The starting design is a 126-residue nanobody whose three binding loops, CDR1 to CDR3, rest on a patch of strands and loops of the flagellar assembly factor FliW. All structures and outcomes here are computed, not measured.

Target sequence: MNTCATIEAVEATDVSDLEPLPVQSENVIQFPLGILGFEKIKRFALLESPQELPFRWLQVIDQPNLAFLVLPATQFLPSYQPDVPADDVKFLGISQPEDALLFNIVTLRPGGVSTVNLKGPVVINRFTLKAKQVVLANAAEYSVQHPLTKTI

Starting binder: QVQLVESGGGSVQAGGSLRLSCAASGNTSDILFLGWFRQAPGKEREGVAALIPIFGRTYYADSVKGRFTVSLDNAKNTVYLQMNSLKPEDTALYYCAAQTADIGAVQFFADSFDYWGQGTQVTVSA

Predicted structure:
């Protein structure tokens, strides 16, 4: 049976309040293969505002009008155990789990119940800033449209 | 299923201010993205300002940053555009627009919006 993630209501903010996540070098994250449906877009920033946590933005650097809303579903769904394929781990240069940041893309939906893609997370090497949207080795266990529950 | 009605347009001298309003009705809980667009004669429709209601995150065209402010009154389902320091090049027909389709990537382009108001004229004289 499906499990809903519970997310607190988020107060309004604007782009000027956003700060990049602490990474070891430049805040530019390279997606050599882009994101599904946006394969030609390679350069992103991961931005956050305290008021919007746990949500974060993958902001397209060269197109200020385009961004992806993301959240780290592993922190809110105890049953979510993403198994990143070995080829993707090698592609990203990840040696140990602490090297990786994992984020799930959120789809905003009418009626207030948004969903998160648990099959195809974004994985970022926090030191090299190389990233990829992967298809999990155990993707069959998960939904691309896992519902999020909004807490009052 | 969403209706949008703009108001507040008019004529003003350069340097003046106007406040546009857009009242939303119908299935307003379906609105994911609210925006203001404008179209000057002979030009393509362009984005001016927008916000995502759930976050209040705002976007502004470079030409209006620092002069225009978009805001939302959730209780009234009304989005506002406060326009200060108006210039003759701000003269246009201003449209309120809403996006109710699923948003996987947040995009502030006219093609992304599925409901539109009738528009309200803003004229700025030198």
């Amino acid at each position: 049976m499906n499990t809903c993630a519970t997310i607190e209501a988020v107060e309004a903010t604007d782009v000027s309040d956003l700060e990049p996540l602490p990474v070891q070098s430049e805040n530019v994250i390279q997606f050599p293969l882009g994101i599904l449906g946006f394969e030609k877009i390679k350069r992103f920033a991961l931005l956050e505002s305290p008021q919007e946590l746990p949500f974060r933005w993958l902001q397209v650097i060269d197109q200020p009008n385009l961004a992806f809303l993301v959240l780290p579903a592993t922190q809110f769904l105890p049953s979510y155990q993403p198994d990143v394929p070995a080829d993707d781990v090698k592609f990203l240069g990840i040696s140990q789990p602490e090297d990786a940041l994992l984020f799930n893309i959120v789809t905003l939906r009418p009626g207030g119940v948004s969903t998160v893609n648990l099959k195809g997370p974004v994985v970022i090497n926090r030191f090299t800033l190389k990233a990829k949207q992967v298809v999990l080795a155990n993707a069959a266990e998960y939904s691309v449209q896992h519902p999020l529950t909004k807490t009052i | 299923q969403v209706q949008l009605v703009e108001s507040g347009g008019g004529s003003v001298q350069a340097g003046g201010s106007l406040r546009l309003s857009c009242a939303a009705s119908g299935n307003t809980s379906d609105i994911l993205f609210l925006g203001w667009f404008r179209q000057a004669p002979g030009k393509e429709r362009e984005g001016v300002a927008a916000l995502i209601p759930i976050f209040g995150r705002t976007y502004y065209a470079d030409s209006v940053k620092g002069r225009f402010t978009v805001s939302l009154d959730n209780a009234k389902n009304t989005v506002y555009l406060q326009m200060n320091s108006l210039k003759p090049e701000d003269t246009a027909l201003y449209y309120c627009a809403a996006q109710t389709a699923d948003i996987g990537a947040v995009q502030f382009f006219a093609d992304s919006f599925d409901y539109w108001g009738q528009g309200t004229q803003v004229t700025v004289s030198a």

Residues are numbered sequentially along each chain, not by an antibody scheme. CDR1 leans on the target's L108–P110 loop. CDR2 gathers around target W57 and forms a salt bridge with target E52. CDR3 makes backbone hydrogen bonds to target N65, A67 and L108, plus a salt bridge with target R109. Each variant is built on the best design so far, called the working design.

## Variant 1: I54D and Q107S

Binder I54 in CDR2 grazes target V10, and Q107 in CDR3 rests against target L66. Do I54D and Q107S together weaken predicted binding?

Result: Yes, greatly, and both are dropped. No reliable pose emerges. Adding a charge or shortening a contacting side chain could each be responsible.

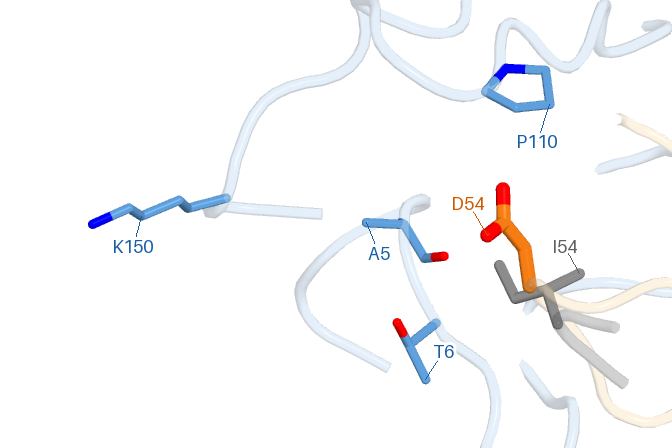
I54D, with the old side chain in gray, the new one in orange and target A5, T6, P110 and K150 in blue. Only one of the repeated predictions is pictured each time, with dashes for its possible hydrogen bonds; the text goes by what most predictions agree on, which may be fewer bonds.

## Variant 2: L32M and F108S

Binder L32 in CDR1 touches target L108, R109 and P110. Binder F108 in CDR3 lies against target N65, their backbones hydrogen-bonded. True or false: L32M with F108S strengthens predicted binding?

Result: False; it gets much weaker, and neither is kept. The pose is uncertain, but a more flexible methionine or the missing aromatic ring may loosen the fit.

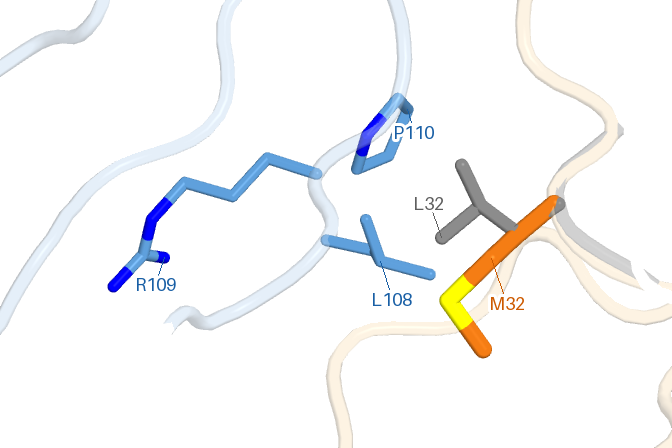
L32M laid onto the earlier pose, beside target L108, R109 and P110.

## Variant 3: R57Y

Binder R57 in CDR2 contacts target L18 and W57 and forms the salt bridge with target E52. Any binding benefit from R57Y?

Result: None. It is a large predicted liability, so arginine stays. The variant cannot be placed confidently, plausibly because neutral tyrosine cannot replace the charge pair.

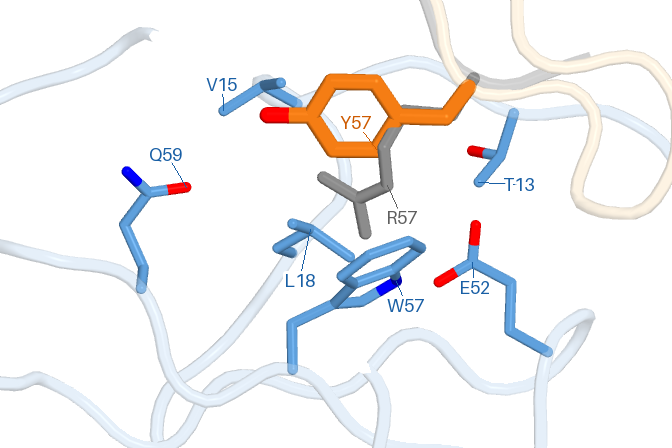
R57Y laid onto the earlier pose, with target T13, V15, L18, E52, W57 and Q59.

## Variant 4: S112N

Binder S112 in CDR3 has no lasting contact with the target. Does S112N make the nanobody a weaker binder?

Result: No, it is predicted to be a stronger one, and S112N enters the working design. Asparagine makes no steady contact either, so the contacts do not explain the gain.

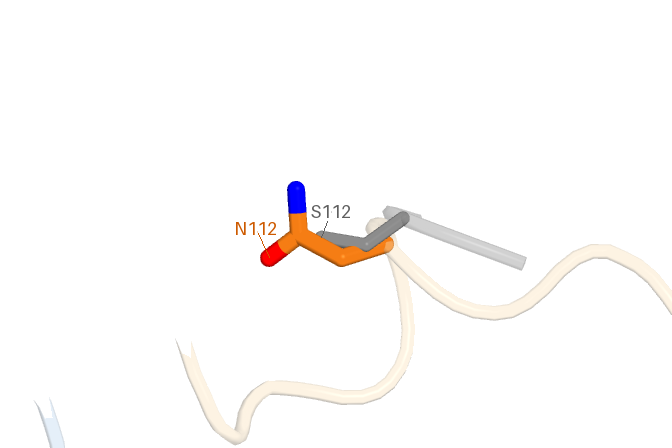
S112N, with no target residue close enough to draw.

## Variant 5: T100L

Binder T100 in CDR3 only brushes target P110. True or false: T100L strengthens binding?

Result: False; predicted binding is far weaker, and threonine stays. There is no dependable pose to inspect. Threonine's small size or hydroxyl may help shape the loop.

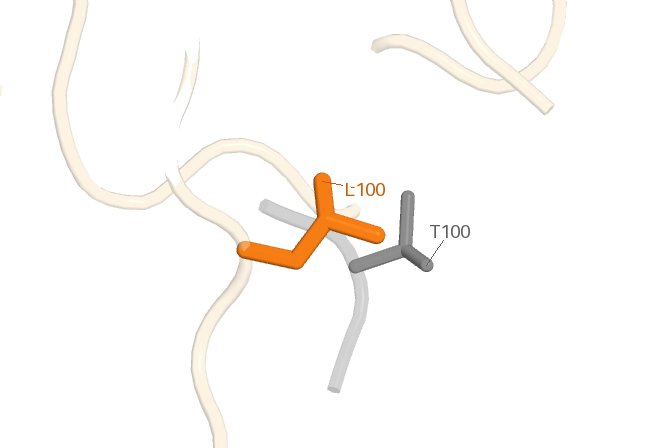
T100L, with no target residue near enough to show.

## Variant 6: D102T

Binder D102 in CDR3 touches target T107 and R109, forming a salt bridge with the latter. Does binding benefit from D102T?

Result: No, it is a predicted liability and is discarded. The pose shifts, and T102 touches target L108 and hydrogen-bonds to its backbone. Binder F33 also reaches that leucine, while binder I103 loses its backbone bond to it. The new contacts apparently do not repay the loss of that bond and the salt bridge.

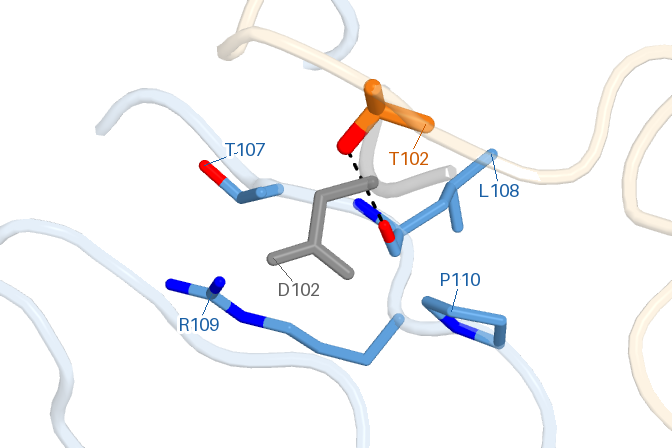
D102T beside target T107, L108, R109 and P110.

## Variant 7: F55L

Binder F55 in CDR2 nestles among target E52, W57, L69 and the target's own F55. Does F55L weaken binding?

Result: Yes, predicted binding drops sharply, and phenylalanine remains. No trustworthy pose is found. Leucine is also hydrophobic, which suggests that this site needs the size or flat face of the ring.

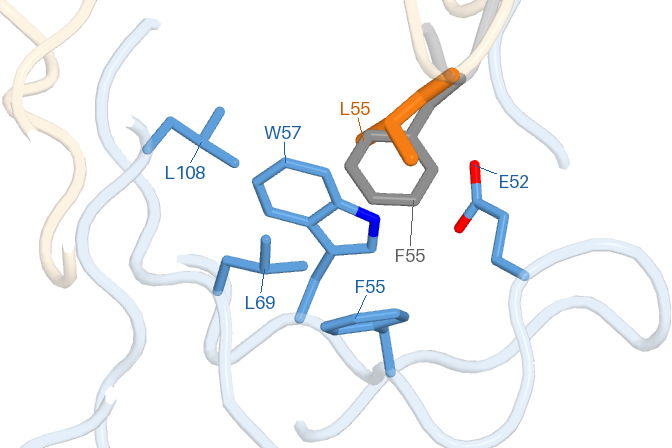
F55L laid onto the earlier pose, among target E52, F55, W57, L69 and L108.

## Variant 8: F55H and I103L

Binder F55 sits in that same cluster, while I103 in CDR3 shares a backbone hydrogen bond with target L108. True or false: F55H with I103L improves binding?

Result: False; modelled binding is much weaker, with no reliable pose, and both are rejected. Histidine may be too polar for the cluster, though a contribution from I103L cannot be excluded.

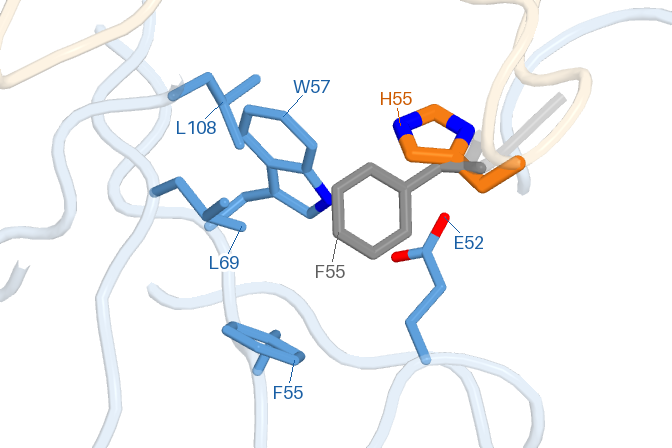
F55H laid onto the earlier pose, with target E52, F55, W57, L69 and L108.

## Variant 9: V106F

Binder V106 in CDR3 touches target W57 and pairs its backbone with that of target A67. Any binding benefit from V106F?

Result: Yes, a predicted benefit, and the change is carried forward. In a shifted pose, F106 keeps both interactions and also reaches target L108. The larger ring probably covers more of this hydrophobic surface.

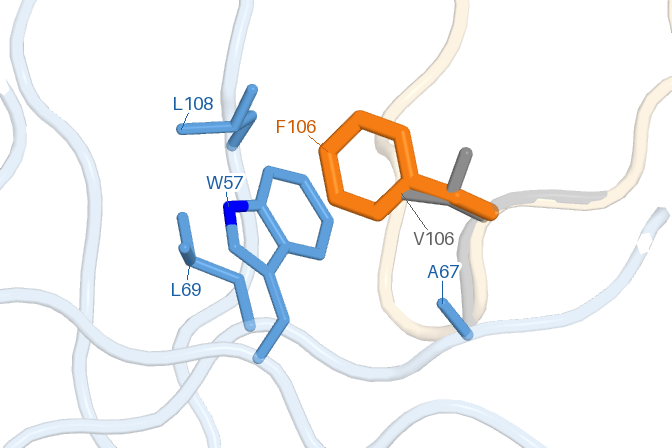
V106F with target W57, A67, L69 and L108.

## Variant 10: I54V and Q107L

Binder I54 now contacts target I152, and binder Q107 lies against target F38 and L66. Do I54V and Q107L make a weaker binder?

Result: Yes, a far weaker one in the prediction, so the working design stands. The pose is unresolved, and this variant alone cannot separate trimming one side chain from removing the other's polar amide.

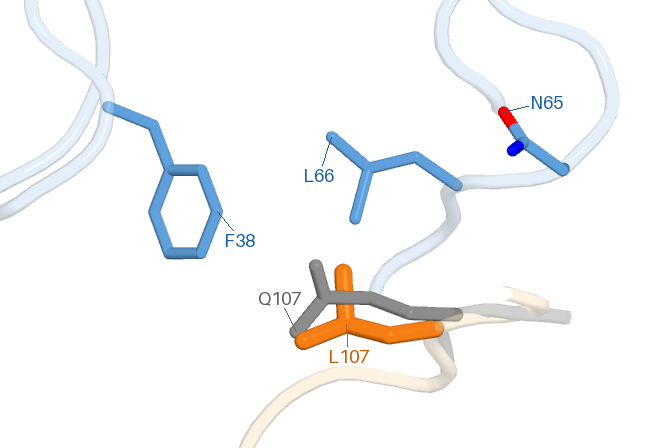
Q107L near target F38, N65 and L66.

## Variant 11: Y59H and F109S

Binder Y59 in CDR2 and F109 in CDR3 both touch target N65, and the tyrosine hydrogen-bonds to it. True or false: Y59H with F109S strengthens binding?

Result: True, predicted binding improves, and both are adopted. H59 keeps a hydrogen bond to target N65 and touches target P64, while S109 has no steady contact. As the pose shifts, binder F106 gains target L69 and binder F55 loses target I152. Smaller side chains may let the loops settle better, but neither change can be credited alone.

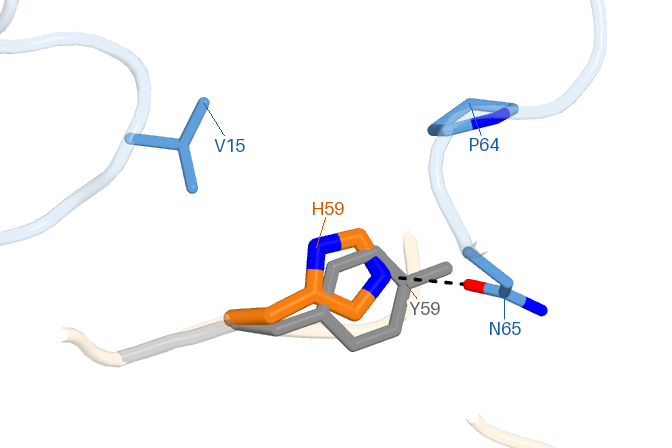
Y59H, with the old binder laid onto the new pose, near target V15, P64 and N65.

## Variant 12: I54V

Binder I54 now meets target I7, L108 and I152. Any benefit from I54V by itself?

Result: No predicted benefit, no harm, and the working design keeps isoleucine. Valine, one carbon smaller, holds only target I152, suggesting that the other contacts contribute little.

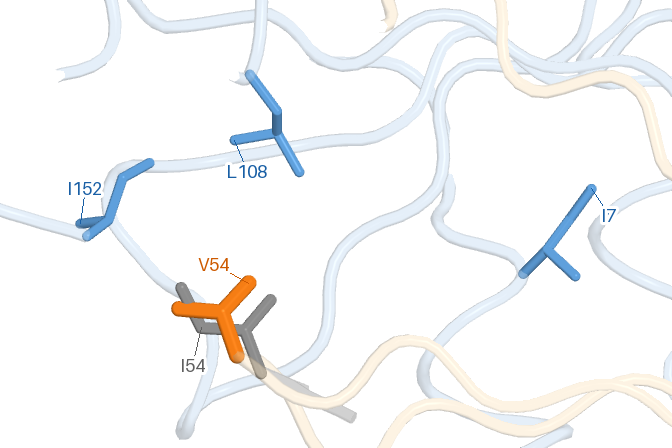
I54V with target I7, L108 and I152.

## Variant 13: I54V and Q107L

Binder I54 has those same neighbours, and binder Q107 rests on target L66. Does pairing I54V with Q107L weaken the current working design's binding?

Result: Yes, computed binding falls steeply, no credible pose remains, and the pair is dropped. Since I54V alone is neutral on this design, Q107L is the likely cause. A hydrophobic neighbour does not guarantee that a hydrophobic replacement will fit.

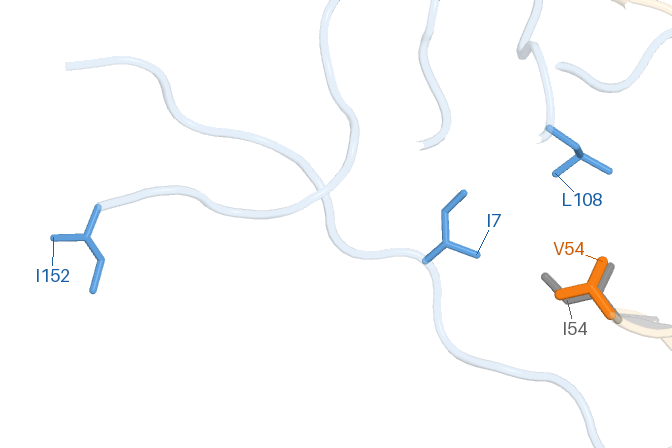
I54V beside target I7, L108 and I152.

## Variant 14: I54V and A101G

Binder I54 still touches target I7, L108 and I152, while A101 in CDR3 skims target P110. True or false: I54V with A101G strengthens binding?

Result: True, modelled binding improves, and both join the working design. V54 keeps only target I152, G101 still skims target P110, and binder F106 loses target L69. The contacts do not account for the gain. With I54V neutral alone, glycine is the likelier source, perhaps by letting the CDR3 backbone relax.

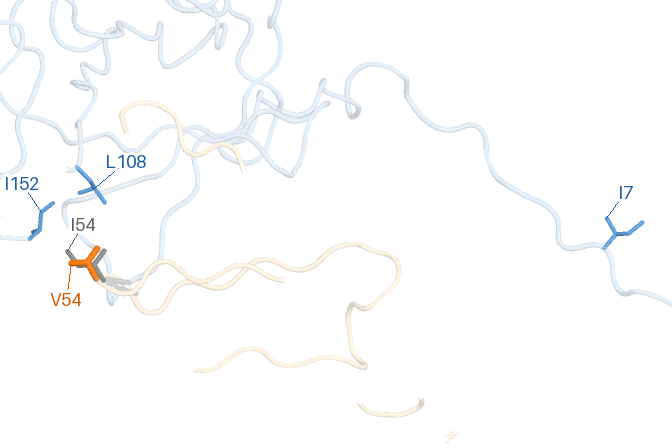
I54V near target I7, L108 and I152.

## Variant 15: F55I and T100V

Binder F55 presses against target E52, F55, W57 and L69, and binder T100 just reaches target P110. Any binding benefit from F55I with T100V?

Result: None. The pair is a severe predicted liability, gives no reliable pose and is rejected. Losing the ring or the hydroxyl could each matter, in line with the earlier changes at both positions.

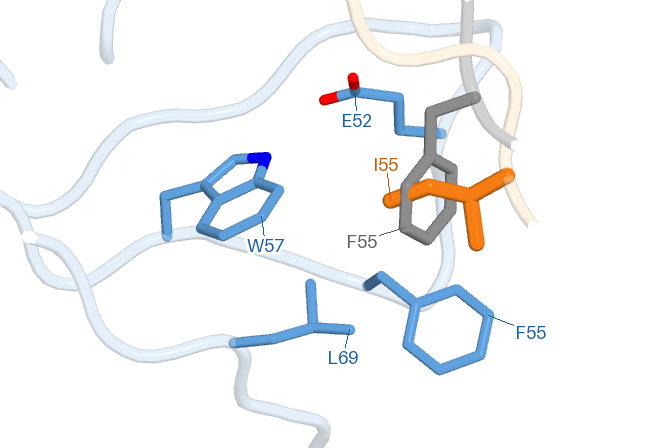
F55I among target E52, F55, W57 and L69.

## Variant 16: L32W

Binder L32 still lies along target L108, R109 and P110. Does L32W make a weaker binder?

Result: Yes, it is predicted to be much weaker, so leucine stays. The pose is uncertain. Tryptophan may be too bulky, and the earlier methionine variant is also consistent with a need for leucine's shape.

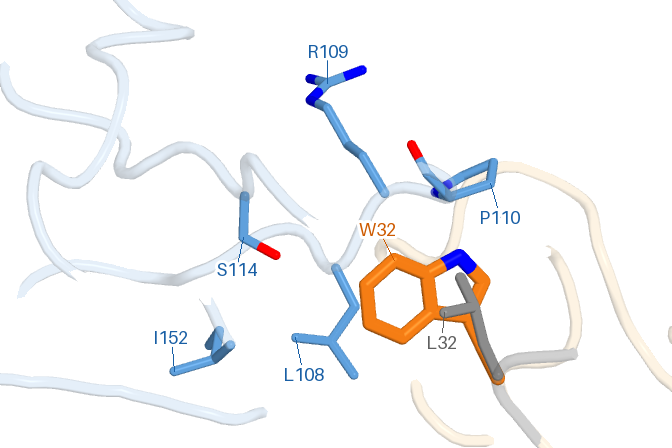
L32W laid onto the earlier pose, with target L108, R109, P110, S114 and I152.

## Variant 17: H59Y and Q107L

Binder H59 touches target P64, and binder Q107 touches target L66. True or false: H59Y with Q107L strengthens binding?

Result: False; predicted binding gets far weaker, and neither is kept. Y59 merely grazes target W57, L107 contacts target N65 and L66, and binder F55 loses target E52. Every variant containing Q107L fares badly, making it the main suspect, though the return to tyrosine may contribute.

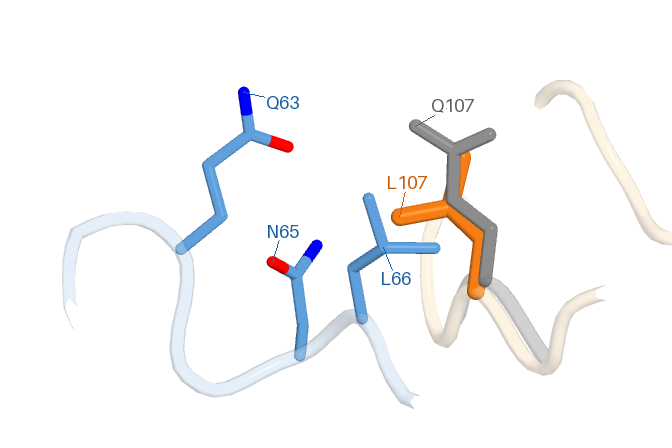
Q107L with target Q63, N65 and L66.

## What the predictions favor

The best design is variant 14, which carries I54V, Y59H, A101G, V106F, F109S and S112N. Its modelled interface is confident, and it is predicted to bind far better than the start.

Final binder: QVQLVESGGGSVQAGGSLRLSCAASGNTSDILFLGWFRQAPGKEREGVAALIPVFGRTHYADSVKGRFTVSLDNAKNTVYLQMNSLKPEDTALYYCAAQTGDIGAFQFSADNFDYWGQGTQVTVSA

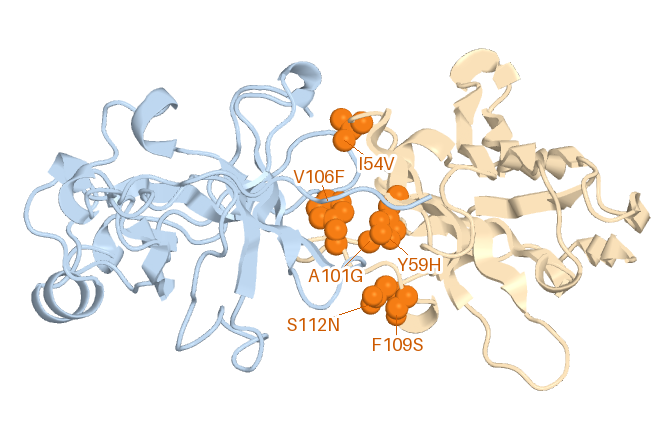
The final complex, with the target pale blue, the binder pale orange and side chains that differ from the start as orange spheres.

Against FliW, the predictions favor phenylalanines at binder positions 55 and 106, covering the hydrophobic surface around target W57, L69 and L108. They also favor leucine at binder position 32 and charged partners beside this patch: binder R57 for target E52, and binder D102 for target R109. The backbone of binder residues 103, 106 and 108 remains hydrogen-bonded to target L108, A67 and N65, respectively.

Elsewhere in the binder, they favor keeping T100 and Q107 and adopting N112, H59 together with S109, and G101 alongside V54. Some of these hardly meet the target, so loop shape probably matters too.

The binder changes to avoid, on these predictions, are removing either salt bridge, replacing the ring at 55 with an aliphatic side chain, putting tryptophan at 32, and placing leucine at 100 or 107.